User: The target is riboflavin kinase from Candidatus Thermoplasmatota.

Target sequence: MILEGVVVSGLGRGGHFLSIPHYRRLLSEITGFEPYPGTLNVLVGRDRALSAVLRGLRIPEAVVDGRTYGGAWLAPVEIVGNPEIPAWAILPDRSAHPDQLEIISDRNLRRALGLRDGDRILLRVKSI

Starting nanobody, numbered sequentially along the chain: QVQLVESGGGLVQPGGSLRLSCAASGFTFSSYAMNWYRQVPGQGLEWVTSITRGGTLLYADSVKGRFTVSRDNPKSTVSLQMNSLKPEDTGVYYCMAITSRRGLRLHWGQGTQVTVSS

A model of the two together, with the target as the first chain:
């Protein structure tokens, strides 16, 4: 599956979950890389966002030391034209923007790819 | 070359148990999560469970409480204990790993058939 999306800002809070030890540890363990503490937010539309991650894997909701952490769906993706850059798409269960995917990598994707808000990006979903 | 080989499938009655195994080679096994997927007749490929490199266990809702995933890093194997099997668990079970040294690469085993039938 190939998704075309539009780069958008995360309301100044994009990638905040990557500063939280619970998510950072699990994502590092799942992805095999240390996530850069920021996401590339990509508008793709609700149905396409859901379709992209439904066959991926899931981090369930959890309560750790009395704190509740929401769940998320995850799928590995290739950035078309940049297959060497590792990337995963994340759709949080309680996302304020369920028409967007949050893309994580081992590096700052905006800088690495020269992307700004409004730019288009192509993602290949690799989970099937 | 990465290689994943599943074994332990078979025919079992409802309520029975099976243990699947996946032997891995060609990559640093302890550095990566290991995943189980299944192809169910009439449905697409479905994520079943994962075990992270740190040993965290993740399960699909449909198998939680019935299936247990484990890994043996010295032997480069991942195992899936399936208890209380139901007819809807019938399918081909695949072991999968995602390596990330030069981009993400998905590696699939050939699969092992599990049939749950009277």
């Amino acid at each position: 599956m190939i998704l075309e999306g539009v780069v958008v800002s995360g309301l100044g809070r994009g990638g905040h979950f990557l500063s939280i030890p619970h998510y950072r540890r699990l994502l590092s363990e799942i992805t095999g890389f240390e996530p850069y503490p920021g996401t590339l937010n990509v508008l793709v539309g609700r149905d396409r966002a859901l379709s992209a991650v439904l066959r991926g894997l899931r981090i369930p909701e959890a309560v750790v030391d009395g704190r509740t952490y929401g769940g998320a769906w995850l799928a590995p993706v290739e950035i078309v034209g940049n297959p060497e850059i590792p990337a995963w798409a994340i759709l949080p269960d309680r996302s304020a923007h369920p028409d967007q995917l949050e893309i994580i990598s081992d590096r700052n994707l905006r800088r690495a790819l020269g992307l700004r808000d409004g730019d288009r990006i192509l993602l290949r979903v690799k989970s099937i | 070359q990465v290689q994943l080989v599943e074994s332990g499938g078979g025919l079992v009655q409802p309520g029975g148990s099976l243990r699947l195994s996946c032997a891995a080679s060609g990559f640093t096994f302890s550095s990566y999560a290991m995943n189980w997927y299944r192809q169910v007749p009439g449905q697409g490929l479905e994520w079943v469970t994962s075990i992270t490199r740190g040993g965290t266990l993740l399960y699909a809702d449909s198998v939680k409480g019935r299936f247990t995933v484990s890994r043996d890093n010295p032997k480069s194997t991942v195992s899936l204990q399936m208890n209380s099997l139901k007819p809807e668990d019938t399918g081909v079970y695949y072991c999968m790993a995602i390596t990330s040294r030069r981009g993400l690469r998905l590696h699939w085993g050939q699969g092992t058939q599990v049939t749950v039938s009277s």

Reply: All structures and changes in binding discussed here are computed predictions, not laboratory measurements.

User: Gly103 in the nanobody's CDR3 makes a backbone-to-backbone hydrogen bond with target Glu84. What does G103K do?

Reply: The calculation strongly disfavors it. Lys103 rests against target Pro83, the hydrogen bond disappears, and neighboring Leu104 leaves target Pro86 and Trp88. In this pose, glycine's flexibility may help the loop reach those partners.

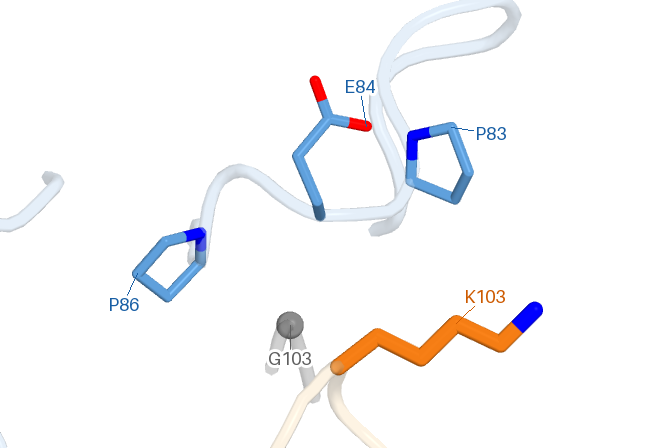
G103K near target Pro83, Glu84 and Pro86, with the old side chain gray, the new one orange and target residues blue. Each close-up shows one of several predicted models, with close polar atoms joined by dashes; the text goes by what most predictions agree on, which may be fewer bonds.

User: Ser50 in CDR2 only grazes target Leu57. How does S50P fare?

Reply: It is heavily disfavored, and no reliable binding pose emerges. Proline restricts the backbone and lacks an amide hydrogen, so it may distort the strand leading into CDR2.

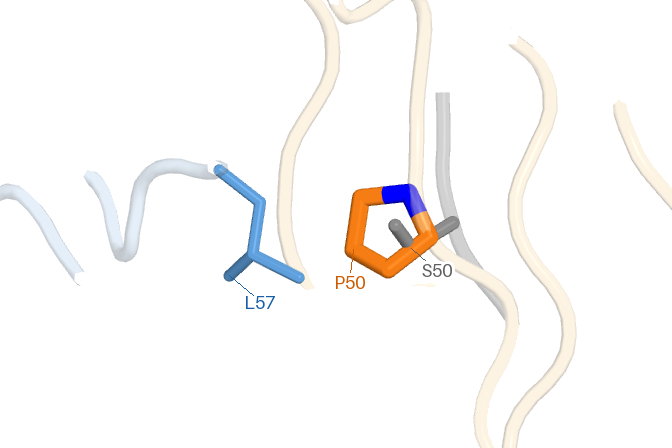
S50P overlaid on the parent's pose, beside target Leu57.

User: Leu104 in CDR3 packs against target Pro76, Pro86, Ala87 and Trp88, and its backbone hydrogen-bonds to Lys126. What about L104R?

Reply: This variant is also strongly disfavored, with no dependable pose. A long, charged arginine probably suits that largely nonpolar patch poorly.

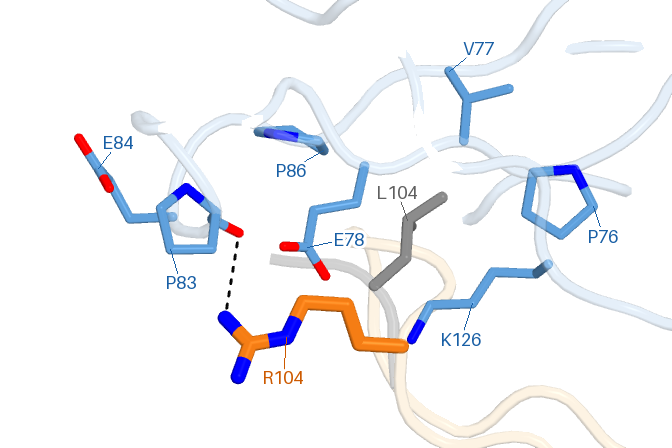
L104R among target Pro76, Glu78, Pro86 and Lys126.

User: In CDR2, Thr52 hydrogen-bonds to target Glu29, while Arg53 bonds to Ser28 and lies against Glu29 and Gly32. What if T52V and R53E come together?

Reply: The calculation goes sharply against the pair and cannot place the nanobody confidently. Valine lacks threonine's hydroxyl, and glutamate brings negative charge near target Glu29. Either could be responsible.

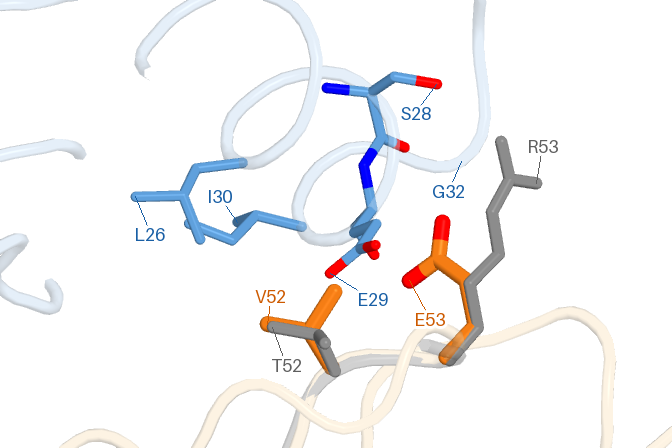
T52V and R53E overlaid on the parent's pose, near target Ser28, Glu29 and Gly32.

User: Next are S50T and S100G. Ser50 skims target Leu57, and Ser100 in CDR3 hydrogen-bonds to the backbone of target Gly32.

Reply: That combination is disfavored. Thr50 still only skims Leu57, Gly100 has no stable contact, and the nanobody's Leu104 and Leu106 leave target Pro76. Losing the serine may loosen CDR3, though neither mutation is tested alone.

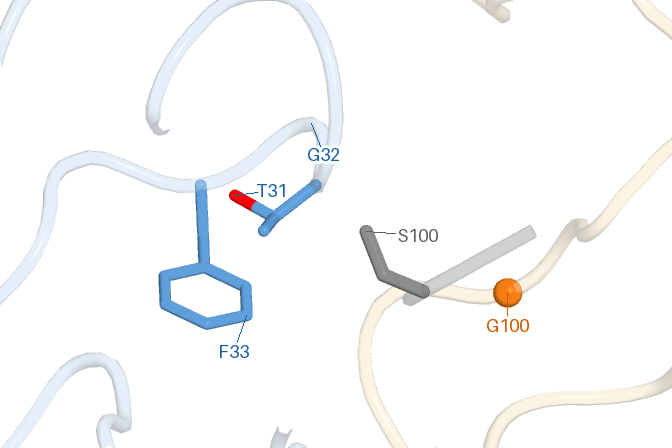
S100G near target Thr31, Gly32 and Phe33.

User: Leu58 in CDR2 sits against target Ile30. How does L58W do?

Reply: Tryptophan is strongly disfavored here, leaving the pose uncertain. Its rigid double ring may be too large for the space leucine occupies.

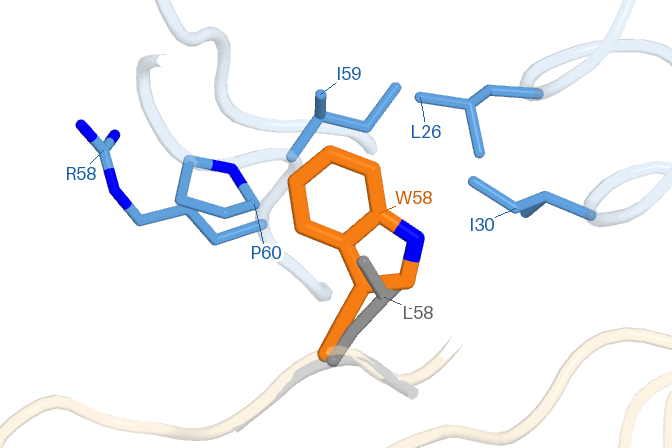
L58W overlaid on the parent's pose, near target Leu26, Ile30 and Pro60.

User: What about R53I alone, replacing the arginine that touches target Ser28, Glu29 and Gly32?

Reply: The calculation favors it, and this variant becomes the parent. The pose shifts: Ile53 packs on target Glu29 and makes a backbone-to-backbone hydrogen bond with it, while the nanobody's Ser100 gains a similar bond with target Thr31. Other contacts loosen, including framework Trp47 against target Gly56 and Leu57. A more compact side chain may let the loops settle better against the target's helix.

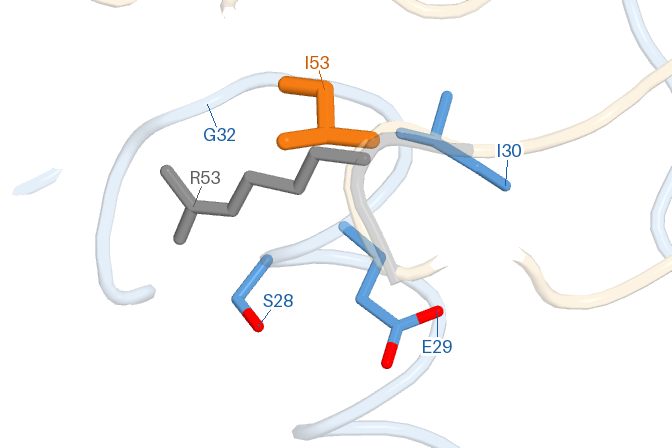
R53I beside target Ser28, Glu29 and Gly32.

User: Ala33 in CDR1 brushes target Glu29 and Ile30, and Ile98 in CDR3 packs on target Pro76 and Trp88. What do A33L and I98V do?

Reply: Together they are favored, so the new parent carries both along with R53I. Leu33 packs on Ile30, Val98 keeps isoleucine's partners, and the nanobody's Trp47 returns to target Gly56 and Leu57. Leucine may fill a gap while valine makes room, but their contributions cannot be separated.

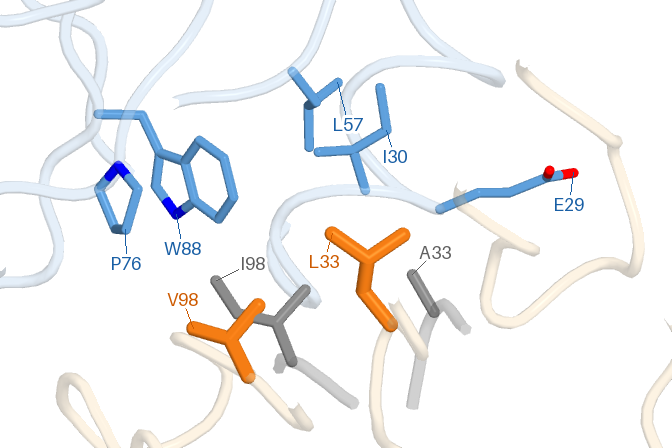
A33L and I98V with target Ile30, Pro76 and Trp88.

User: Now I53Y with T56L, both in CDR2. Ile53 contacts target Glu29, and Thr56 hydrogen-bonds to Glu29 while resting on target Leu26.

Reply: The calculation disfavors this variant. Tyr53 packs on Glu29 and Gly32, and Leu56 on Leu26 and Glu29, but neither hydrogen-bonds to the glutamate. The nanobody's Ser100 also loses its backbone bond to target Thr31. The added packing apparently does not repay the lost polar contacts.

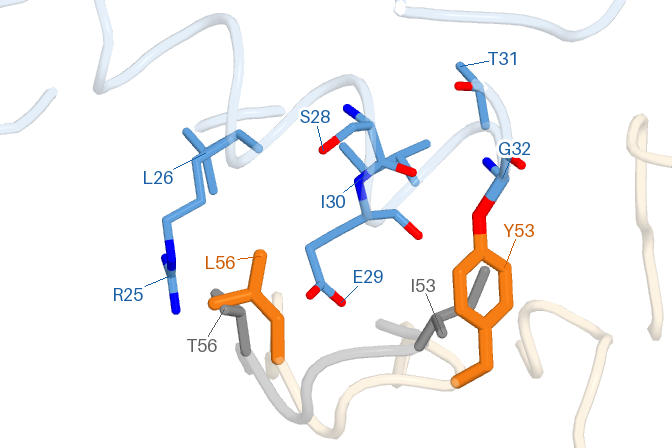
I53Y and T56L along target Leu26, Glu29 and Gly32.

User: And I53H with G103K? Ile53 lies on target Glu29, and in this parent Gly103 hardly reaches target Pro83 and Glu84.

Reply: The pair is neither favored nor disfavored, so the parent stays. His53 packs on Glu29 without the backbone bond, and Lys103 packs on Glu84. G103K may be tolerable now because Gly103 no longer has a hydrogen bond to lose, although histidine could be offsetting a cost.

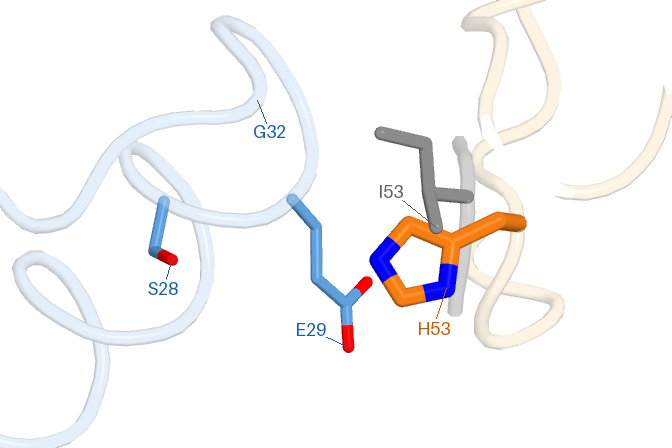
I53H near target Ser28, Glu29 and Gly32.

User: Gly54 in CDR2 grazes target Glu29, and Leu104 now packs on target Pro76 and Lys126. What happens with G54D and L104F?

Reply: They are heavily disfavored, and no convincing pose is found. Aspartate could repel Glu29, or phenylalanine could crowd the leucine's site.

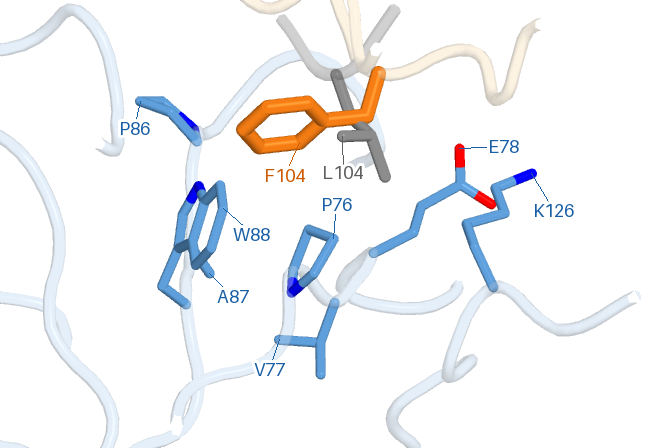
L104F overlaid on the parent's pose, near target Pro76, Trp88 and Lys126.

User: Leu33 rests on target Ile30. What does L33Y do?

Reply: The calculation strongly disfavors tyrosine. It reaches both Ile30 and Leu57 on the target, but the nanobody's Trp47 loses Gly56 and Leu57, and its Tyr37 switches its hydrogen bond from target Arg55 to Gly56. The ring may wedge the framework out of position.

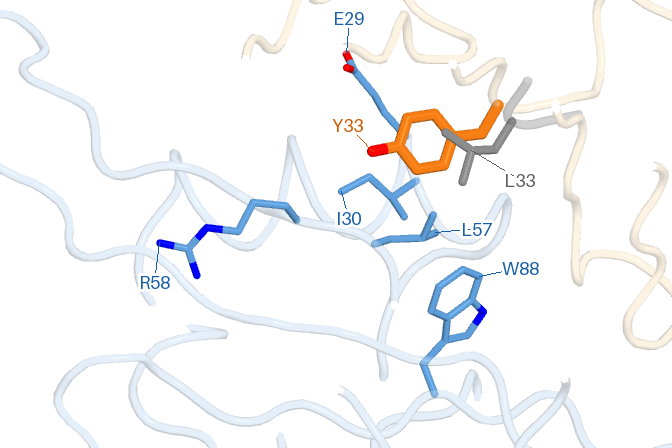
L33Y near target Ile30, Leu57 and Trp88.

User: Consider T52N with S100F. Thr52 bonds to target Glu29, while Ser100 now hydrogen-bonds to target Thr31 and Trp88 and packs on Phe33.

Reply: This variant is sharply disfavored and has no trustworthy pose. Phenylalanine probably overfills a small site and cannot make serine's side-chain hydrogen bonds. Asparagine may also present the wrong geometry to Glu29.

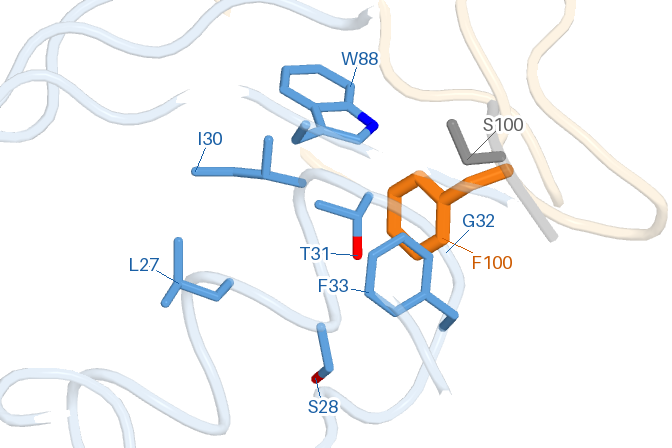
S100F overlaid on the parent's pose, among target Thr31, Phe33 and Trp88.

User: In CDR3, Val98 packs on target Pro76 and Trp88, and Arg101 on target Gly32. How do V98F and R101T fare?

Reply: The calculation comes down strongly against them. Phe98 keeps Trp88 but trades Pro76 for target Leu57, Thr101 makes no lasting contact, and the nanobody's Ile53 leaves target Glu29. The ring may displace the loops, though losing arginine could also matter.

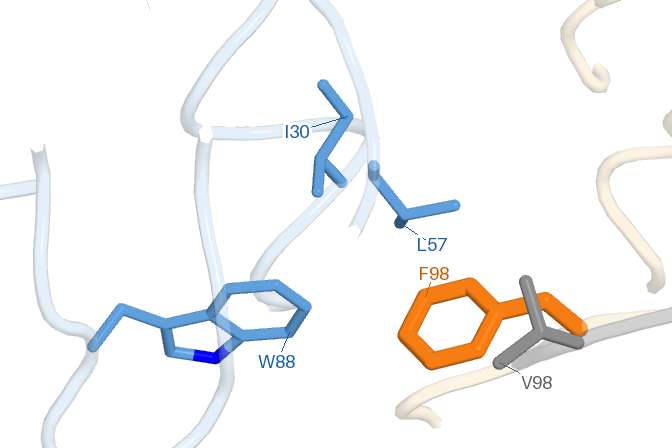
V98F with the parent overlaid on the variant's pose, near target Ile30, Leu57 and Trp88.

User: What about L33I and R101Y, where Leu33 touches target Ile30 and Arg101 touches target Gly32?

Reply: The pair is disfavored. Both new residues keep the same partners, and the nanobody's Tyr37 even gains a bond to target Gly56, so the contacts do not explain the decline.

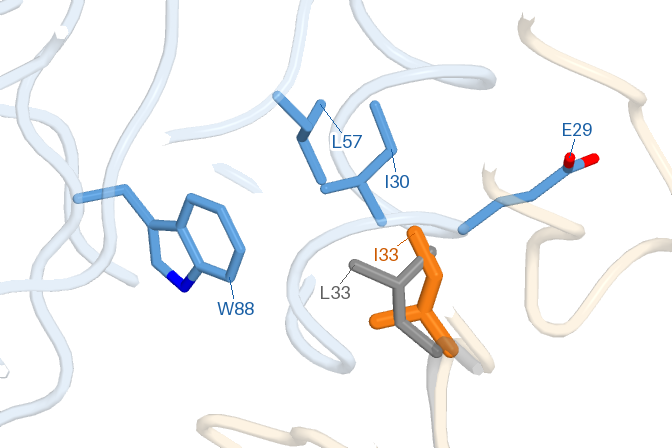
L33I near target Glu29, Ile30 and Leu57.

User: Gly103 skims target Pro83 and Glu84, and Leu106, also in CDR3, packs on target Lys126. What do G103E and L106E do?

Reply: The calculation is essentially indifferent, and the parent is kept. Glu103 stays at the margin, and Glu106 still packs on Lys126. Glutamate may be acceptable beside that positive side chain, though no salt bridge is indicated.

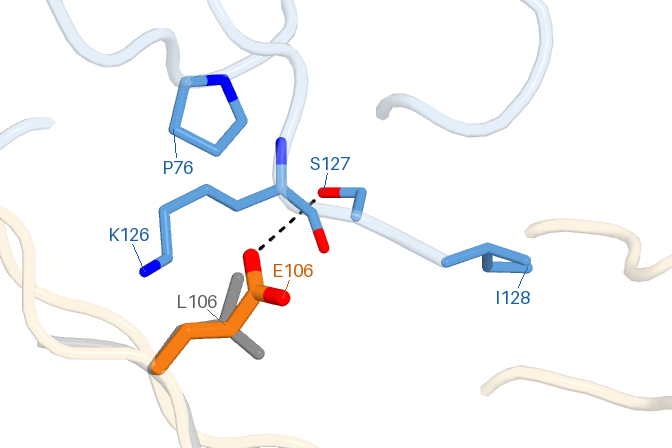
L106E near target Pro76, Lys126 and Ile128.

User: Gly55 in CDR2 only brushes target Glu29. How about G55N?

Reply: It is about as favored as the parent, which remains in place. Asn55 has no persistent target contact. The backbone bond between the nanobody's Ile53 and target Glu29 disappears, suggesting that this bond is dispensable.

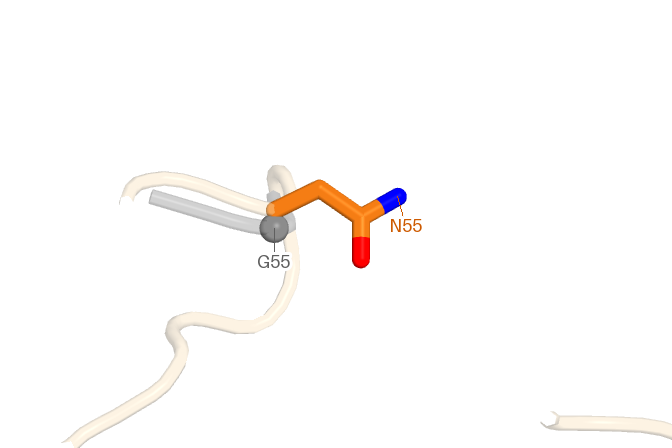
G55N, with no target residue close enough to be drawn.

User: Leu58 packs on target Ile30 in this parent, and Thr99 in CDR3 grazes target Thr31 and Gly32. What about L58A with T99V?

Reply: Both together are strongly disfavored, with no reliable pose. Alanine may leave a gap beside Ile30. Given the tryptophan result, position 58 seems to need a medium-sized side chain, although T99V could share the blame.

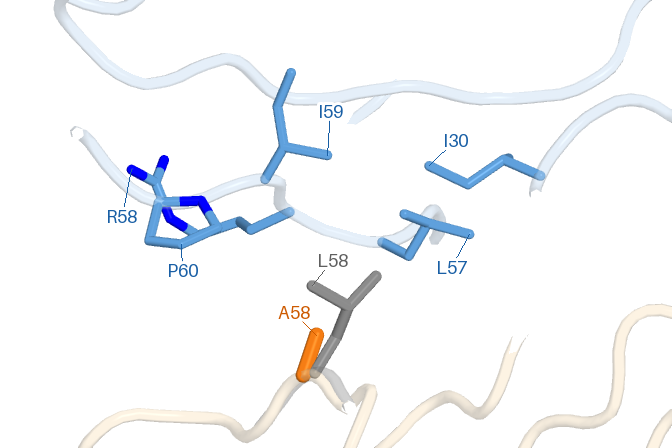
L58A overlaid on the parent's pose, near target Ile30, Leu57 and Pro60.

User: Which design comes out best, and what does this target want?

Reply: The design carrying A33L, R53I and I98V is strongly favored over the start and has a confidently predicted interface.

Its sequence is: QVQLVESGGGLVQPGGSLRLSCAASGFTFSSYLMNWYRQVPGQGLEWVTSITIGGTLLYADSVKGRFTVSRDNPKSTVSLQMNSLKPEDTGVYYCMAVTSRRGLRLHWGQGTQVTVSS

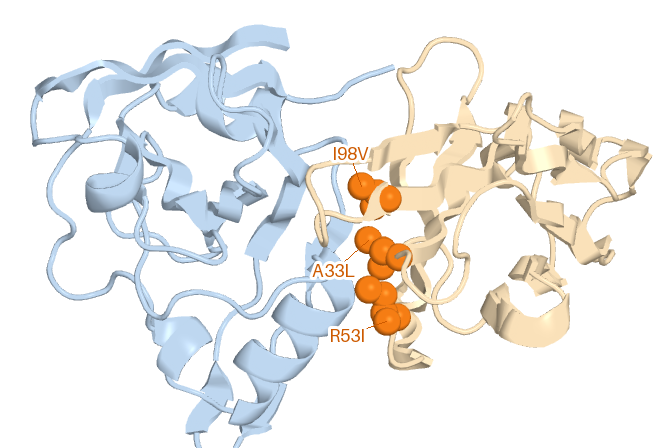
The whole final complex, with the target pale blue, the nanobody pale orange and the side chains that differ from the start as orange spheres.

The predictions favor moderate aliphatic side chains on the target's nonpolar surfaces: nanobody Leu33 and Leu58 on target Ile30, Val98 on target Pro76 and Trp88, and Leu104 on target Pro76 and Lys126. At nanobody position 53, isoleucine is preferred to arginine.

They also favor keeping small hydroxyl-bearing residues, with Thr52 and Thr56 bonding to target Glu29 and Ser100 beside target Thr31, Phe33 and Trp88, though these are only changed in paired mutations. The framework's Tyr37, Leu45, Trp47 and Trp108, never mutated, cover target Arg55 through Arg58 and Ile128. Nanobody positions 55, 103 and 106 appear more forgiving in the final pose.

The calculations argue against proline at nanobody position 50, arginine at 104 and aromatic rings at 33 or 58. On the weaker evidence of paired mutations, they also disfavor rings at 98, 100 or 104 and acidic residues at 53 or 54, next to target Glu29.